The target was a glutamine amidotransferase from Eubacteriales, possibly a single domain of it, with this sequence: MKKIIYLYILESMAEWEVGYILQAISMESMLKKQNREFVIKTVGTSKNPIQTIGGLTITPDCLLDEMDEYNMVALLLPGAESWNSEENNQILEKALSYIDNGILVGAICGATLALADLKV

The starting design was a 92-residue minibinder: SKVKAALRKARDENKAVAPDGGDKVVAAYPPKPTADNLPDYPEELKKHFLEAAKVFLKALLGEEDDEDVDKIIDFIEALLDPENRDKLDFEN

Predicted starting complex, target first:
Amino acid sequence: MKKIIYLYILESMAEWEVGYILQAISMESMLKKQNREFVIKTVGTSKNPIQTIGGLTITPDCLLDEMDEYNMVALLLPGAESWNSEENNQILEKALSYIDNGILVGAICGATLALADLKV
Amino acid sequence: SKVKAALRKARDENKAVAPDGGDKVVAAYPPKPTADNLPDYPEELKKHFLEAAKVFLKALLGEEDDEDVDKIIDFIEALLDPENRDKLDFEN
Repeated sequence: MKKIIYLYILESMAEWEVGYILQAISMESMLKKQNREFVIKTVGTSKNPIQTIGGLTITPDCLLDEMDEYNMVALLLPGAESWNSEENNQILEKALSYIDNGILVGAICGATLALADLKV
Repeated sequence: SKVKAALRKARDENKAVAPDGGDKVVAAYPPKPTADNLPDYPEELKKHFLEAAKVFLKALLGEEDDEDVDKIIDFIEALLDPENRDKLDFEN
């Protein structure tokens, strides 16, 4: 059974903020010889690619309504300059629900503020 | 709420905050550069994101794997620190 860690991608995300997390997940799989215990997938609000602050162009693996929430074990919300856009409200609402349902949510920098300030 | 408290604690302390009492949120808010911290800021930022990775993986894997997480983070940090290069096993 695959365990999915979703990384939310959004315009002007600070992609370096998740670098050590992604590296550590990959190394955990190699050191334990339990291949593909975790699969990392990117998720966005549209099929269009986004541009990161560090200069990467990333096309999401899936849209929000395509996430496999049954196999999801974690959601990562990186820092970004675009968190104030209303299109991000949906993932923030989902994140609060995931926390209530035992799915781990990691929030970094501007994402922490966006999640804290979300009106419920 | 407990979620908002954890998020604010990460901001106020400039630290990665682990789940507490069943909360399923890890929050990380790095310090901002200032005139006072600028000489040490690159190292502080690196340590902050390494700690965030440690806290996240421990939350993801559970307490029985804490030692394995520590080893992974230590290995990553050793690769990043020139002073630790002589201590690395080159078979890795």

The site combined a β-strand with a largely hydrophobic surface beside it. The binder's backbone at Lys24, Val26 and Ala28 hydrogen-bonded to the target's Val105, Ala107 and Cys109. On one side of this pairing, the binder's first helix met target residues Ile99, Thr112, Leu115 and Ala116. On the other, its second and third helices covered the target helix bearing Tyr20, Ile21, Ala24 and Met27, along with nearby Phe38 and Leu104.

Every structure here was computed, and every gain, loss or tie is an estimate from computation, not a measurement. Each step made its substitutions in the incumbent, the best binder up to that point, and was compared with it.

The first step combined Lys24Arg and Phe49Tyr, and the variant ranked about level with the starting design. In the binder loop leading into the strand, Arg24 kept the backbone pairing and added a hydrogen bond to the backbone of target Gly102, but let go of Ile99 and Ile103. On the second helix, Tyr49 added hydrogen bonds to target Trp16 and Glu17. Neither substitution was kept.

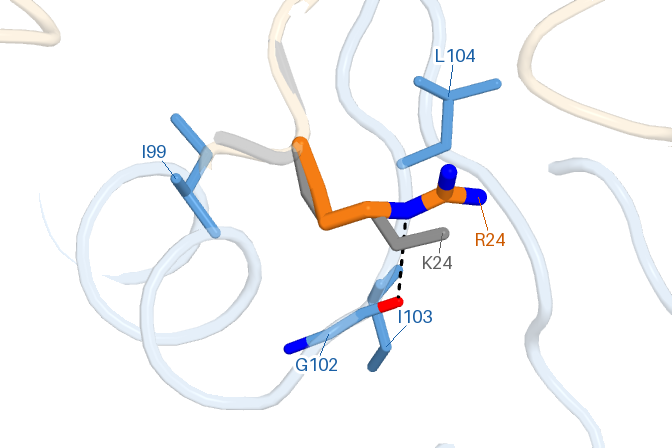
Lys24Arg beside target Ile99, Gly102, Ile103 and Leu104, with the old side chain in gray, the new one in orange and target residues in blue. Each close-up shows one of several predicted models, with close polar atoms joined by dashes; a bond that most other predictions lack is treated as absent in the text.

Pro30Leu with Leu61Arg was predicted to bind far worse. Leu30, just past the binder's strand, touched target Cys109 as the proline had. Arg61, on the second helix, formed salt bridges with target Glu28 and Glu37, but gave up the leucine's packing on Phe38 and brought positive charge close to Lys32. That lysine also lost its salt bridge to binder Asp65. Lost packing, repulsion or a loop loosened by removing proline could each have contributed.

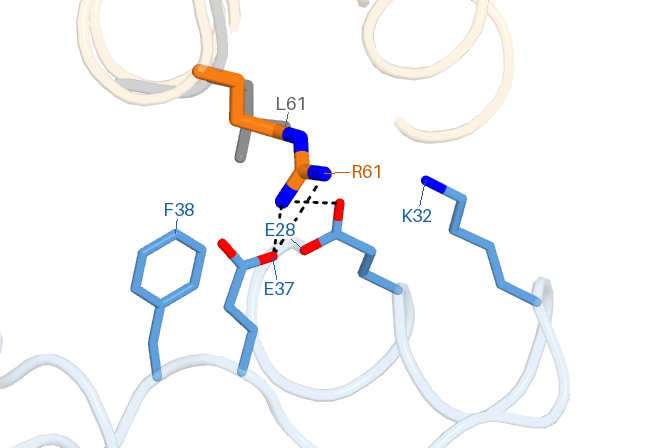
Leu61Arg with target Glu28, Lys32, Glu37 and Phe38.

Phe49Tyr alone left predicted binding essentially unchanged and was not retained. The ring still lay against target Trp16, Glu17 and Tyr20, and the hydrogen bonds to Trp16 and Glu17 appeared again. A hydroxyl must shed water to make such bonds, which may have cancelled their benefit. Together with the first step, this suggested that Lys24Arg was also roughly neutral in the starting design.

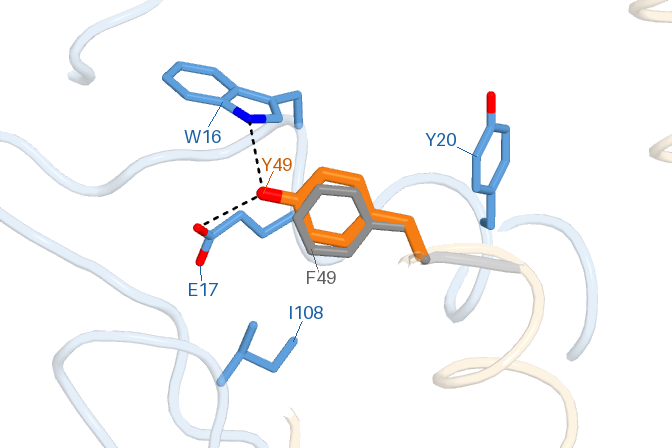
Phe49Tyr with target Trp16, Glu17, Tyr20 and Ile108.

Next came Phe56Leu and Ile72Tyr, which together ranked worse. From the binder's second helix, Phe56 had reached target Ile21, Ala74, Leu76, Leu104 and Gly106, and the smaller leucine no longer met Ala74 or Gly106. On the third helix, Tyr72 gained a hydrogen bond to the backbone of target Gln23 but lost contact with Glu28. Neighboring binder leucines also changed partners. An underfilled pocket was a plausible cause, though the bulkier tyrosine could equally have disturbed the fit.

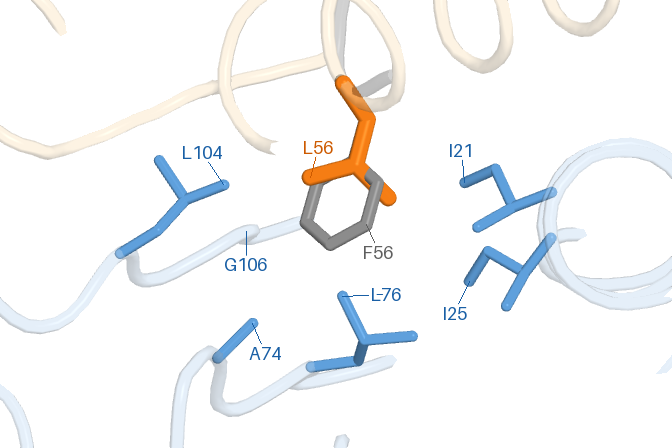
Phe56Leu among target Ile21, Ile25, Ala74, Leu76, Leu104 and Gly106.

Val25Ala was predicted to weaken binding. This position on the binder's strand faced target Ile99, and alanine still touched that residue. A lone methyl group buries less surface than valine, however, and alanine is less inclined to form a strand. Either could explain a loss without any change of partner.

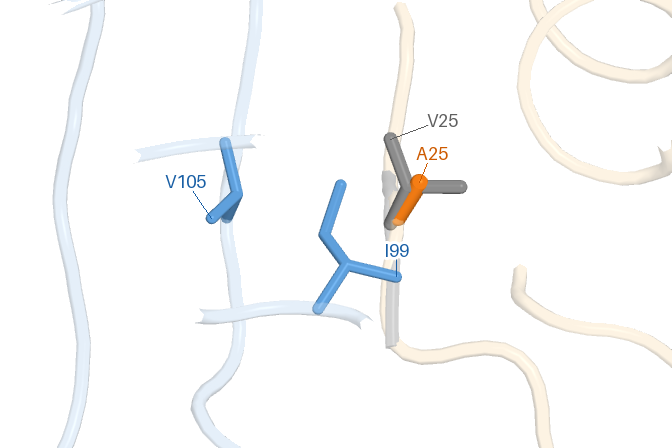
Val25Ala next to target Ile99 and Val105.

The variant carrying Lys24Phe and Leu61Asn also ranked below the incumbent. Phe24 preserved the backbone bond to target Val105 and lay on Gly102 and Ile103, but missed Ile99 and Leu104. Asn61 hydrogen-bonded to target Glu28 and stayed against Phe38, placing a polar amide where a hydrocarbon had been. Both polar replacements of binder Leu61 had now accompanied a decline, although neither was tested alone.

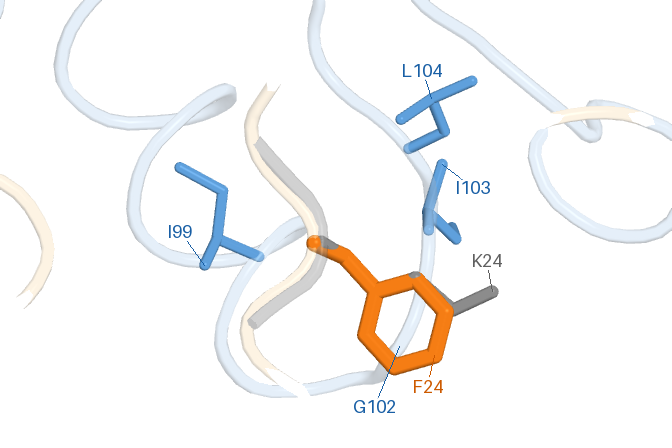
Lys24Phe with target Ile99, Gly102, Ile103 and Leu104.

With Ala53Asn, predicted binding became far worse. Binder Ala53 sat on the second helix directly against target Tyr20 and Ile21. Asparagine touched the same residues but found no hydrogen bond to the target, and binder Phe56 lost contact with target Ala74. A larger, polar group in a tight hydrophobic spot probably cost more than small gains elsewhere could repay.

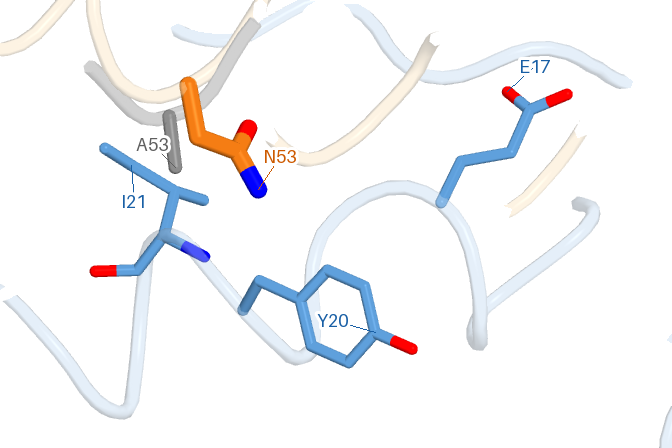
Ala53Asn near target Glu17, Tyr20 and Ile21.

Lys24Gly and Leu57Ile, made together, were predicted to bind worse. Glycine kept the backbone bond to target Val105 but lost all the lysine's packing along the stretch from Ile99 to Leu104. Ile57, on the binder's second helix, held on to target Ala24 and added Ile25. The missing side chain and a more flexible loop were likely costs, but β-branched isoleucine also suits a helix less well than leucine.

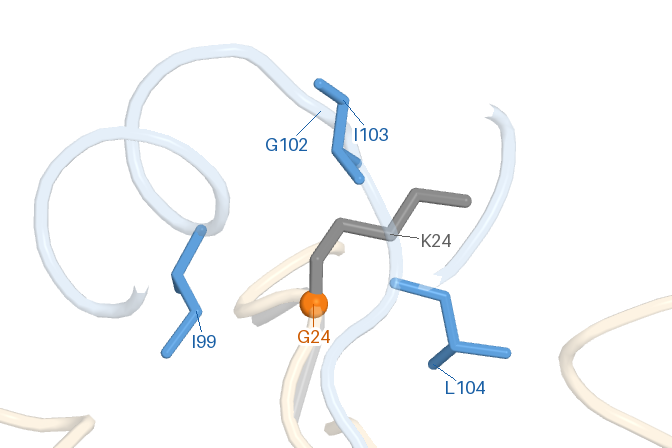
Lys24Gly with target Ile99, Gly102, Ile103 and Leu104.

Leu7Met made no appreciable difference to the ranking, so leucine stayed. From the binder's first helix, methionine covered target Thr112, Leu115 and Ala116 as before and stretched to Ala107. Elsewhere, binder Val3 picked up target Leu115, while binder Ile72 lost target Leu31. This patch appeared to accept either hydrophobic side chain.

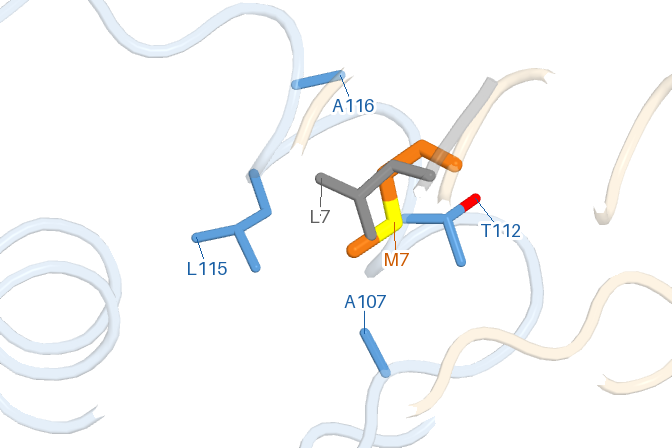
Leu7Met among target Ala107, Thr112, Leu115 and Ala116.

Val25Leu was predicted to strengthen binding and became the new incumbent. The longer side chain kept its contact with target Ile99 and also reached Val105, on the very strand with which the binder paired. Alanine, valine and leucine thus ranked in order of size, suggesting a hydrophobic space that valine had only partly filled. All later variants carried Leu25.

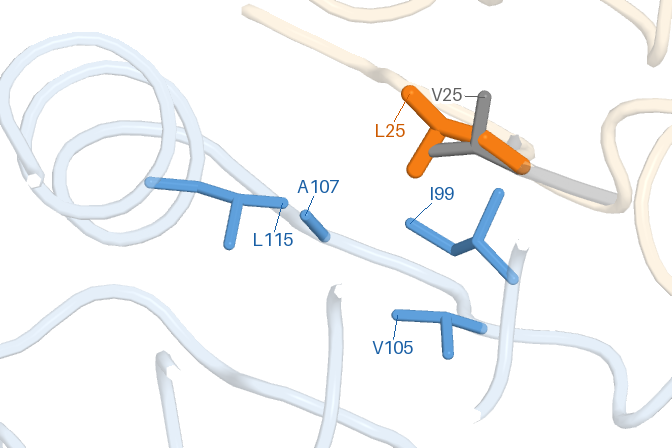
Val25Leu among target Ile99, Val105, Ala107 and Leu115.

Ala27Val paired with Leu57Ile ranked worse than this new incumbent. Ala27, on the binder's strand, had only grazed target Ala107 and Thr112, whereas valine packed against Thr112. Ile57 again added target Ile25, but farther along the same helix binder Leu60 and Leu61 lost target Val73 and Arg36, respectively. Leu57Ile had now appeared in two poorer variants, which cast suspicion on it without isolating its effect.

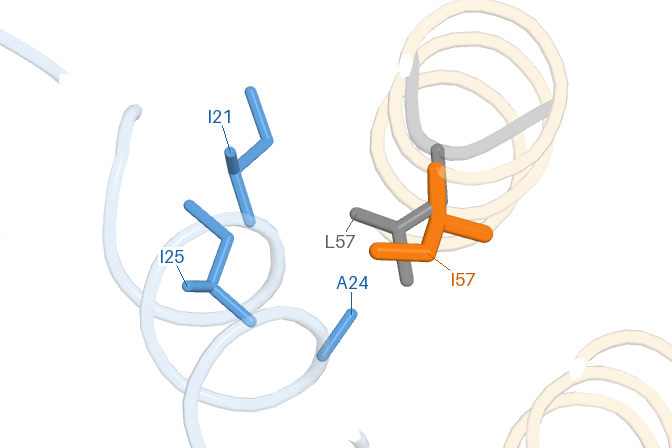
Leu57Ile beside target Ile21, Ala24 and Ile25.

Ala53Leu was predicted to weaken binding sharply. Leucine extended the alanine's contacts with target Tyr20 and Ile21 to include Ala24. Earlier in the same helix, though, binder Lys46 lost target Tyr20 and binder Phe49 lost target Trp16, as if the bulk had wedged the helix away. Since a hydrophobic replacement fared as poorly as asparagine had, size seemed to be the shared problem.

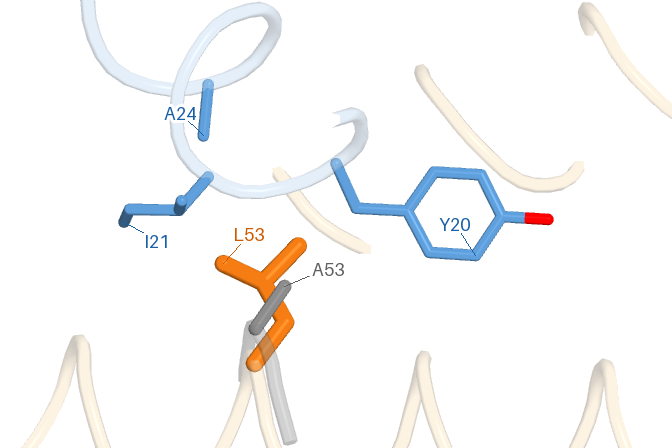
Ala53Leu against target Tyr20, Ile21 and Ala24.

For Ala59Phe, the prediction was much worse binding. Like the alanine on the binder's second helix, the ring touched only target Leu104, so its extra bulk found no new partner. Contacts shifted elsewhere, with binder Asp23 leaving target Ile99 and binder Leu61 leaving target Arg36, while binder Arg11 met target Leu113. There was probably too little room for a ring without displacing the surrounding structure.

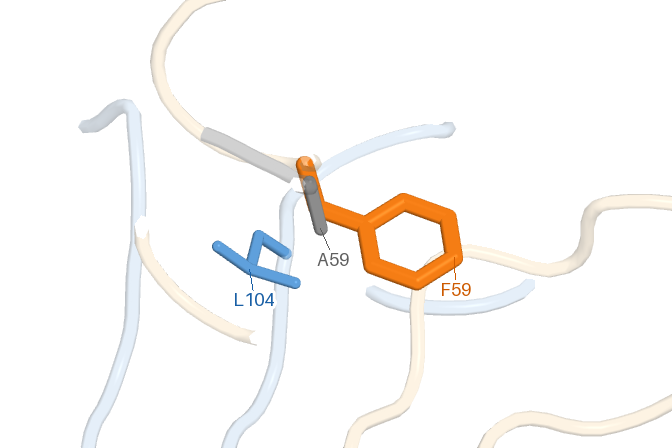
Ala59Phe next to target Leu104.

Ala27His together with Phe90Val ranked far below the incumbent. Histidine, like alanine, hardly engaged target Ala107 and Thr112, and position 90, near the binder's C-terminus, had no stable contact with the target in either form. Binder Phe49 lost target Trp16 and binder Asp23 lost target Ile99, but the contacts did not account for so large a drop. A disturbance of the binder's own fold was one possibility.

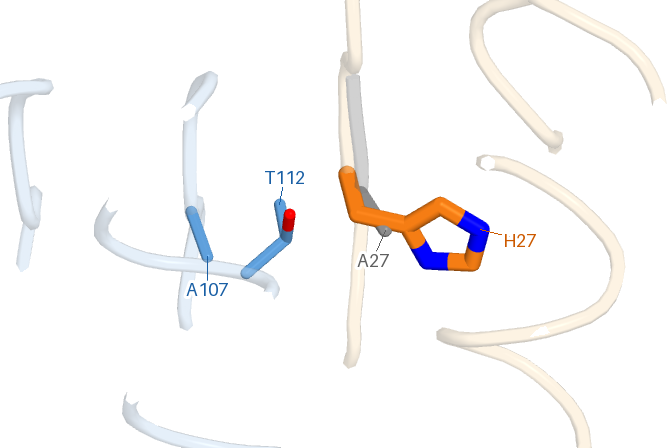
Ala27His near target Ala107 and Thr112.

Phe56Lys with Ile72Leu was predicted to bind far worse, and the variant could not be placed on the target with confidence. Its contacts were therefore unknown. Ile72Leu was a conservative change at a position facing target Ala24, Met27 and Glu28. Phe56Lys replaced a ring nestled among target Ile21, Leu76 and Leu104 with a charged chain, making it the likelier cause, though the step did not separate the two.

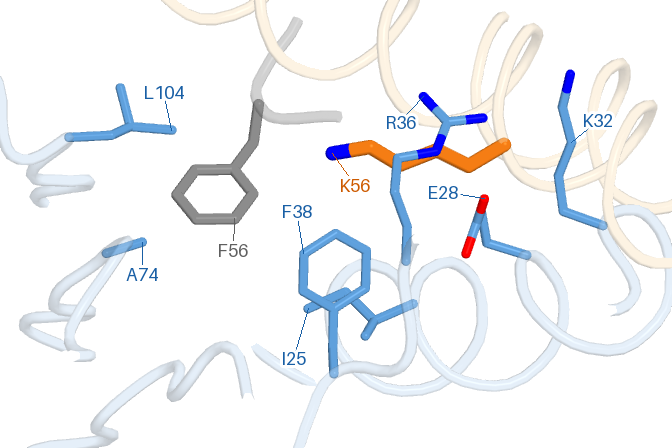
Phe56Lys, with the variant laid onto the earlier design's pose, near target Ile25, Glu28, Lys32, Arg36, Phe38, Ala74 and Leu104.

Ala53Gly ranked worse, though by less than the larger replacements at that position. Without the methyl group, the residue lost target Tyr20 and only brushed Ile21, and glycine also tends to destabilize helices. With substitutions in both directions faring worse, the space appeared to be about the size of an alanine.

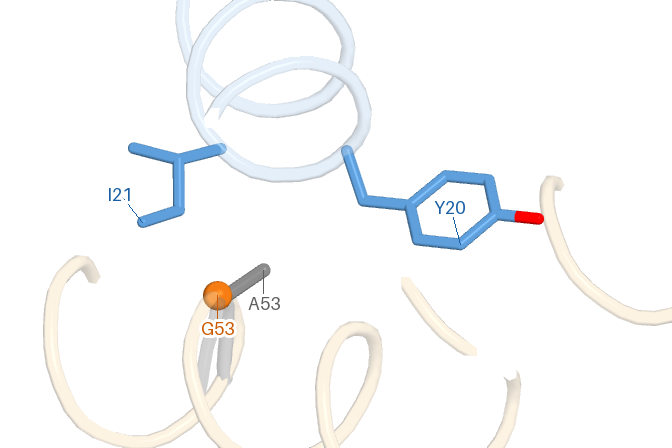
Ala53Gly beside target Tyr20 and Ile21.

Lys24Arg combined with Phe75Tyr was predicted to bind better, and both were adopted. Arg24 kept the contacts that lysine made in the incumbent, packing on target Gly102 and Leu104 with its backbone bonded to Val105. Tyr75, on the binder's third helix, lay on target Met27 just as phenylalanine had, while binder Phe56 lost target Ala74. These contacts did not explain the gain. The earlier neutral result with arginine pointed tentatively to the tyrosine, but that result predated Leu25, and neither substitution was tested alone.

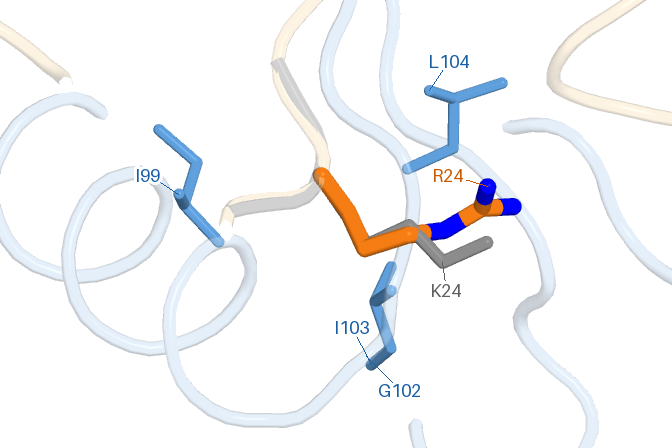
Lys24Arg with target Ile99, Gly102, Ile103 and Leu104.

The best design overall carried Lys24Arg, Val25Leu and Phe75Tyr. It ranked far better than the start, and its interface was predicted with confidence. Its sequence was: SKVKAALRKARDENKAVAPDGGDRLVAAYPPKPTADNLPDYPEELKKHFLEAAKVFLKALLGEEDDEDVDKIIDYIEALLDPENRDKLDFEN

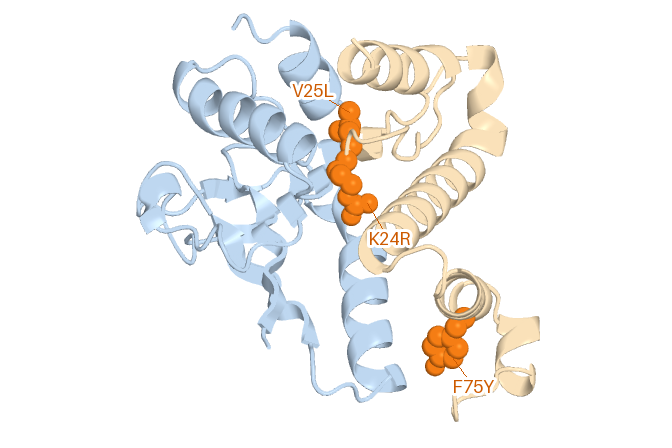
The whole final complex, with the target in pale blue, the binder in pale orange and side chains that differ from the start as orange spheres.

The predictions favored a binder that paired its backbone at positions 24, 26 and 28 with the target's Val105 to Cys109 stretch and fitted hydrophobic side chains closely on either side. Leucine at binder position 25, reaching target Ile99 and Val105, was the only gain traced to a single substitution. The second helix did best with alanine at 53 against target Tyr20 and Ile21, and alanine at 59 against Leu104. Less certainly, because they were only changed in pairs, the predictions favored phenylalanine at 56, leucine at 57 and 61, isoleucine at 72, alanine at 27 and a long basic side chain at 24. Tyrosine at 75, over target Met27, belonged to the best combination. Position 49 accepted phenylalanine or tyrosine, and position 7 leucine or methionine.

The changes to avoid, by these predictions, were added bulk at binder positions 53 and 59, smaller side chains at 25 and 53, and probably charged or polar groups at 56 and 61. New hydrogen bonds and salt bridges never accompanied a predicted gain, so the evidence favored filling available hydrophobic space while leaving the tight spots small.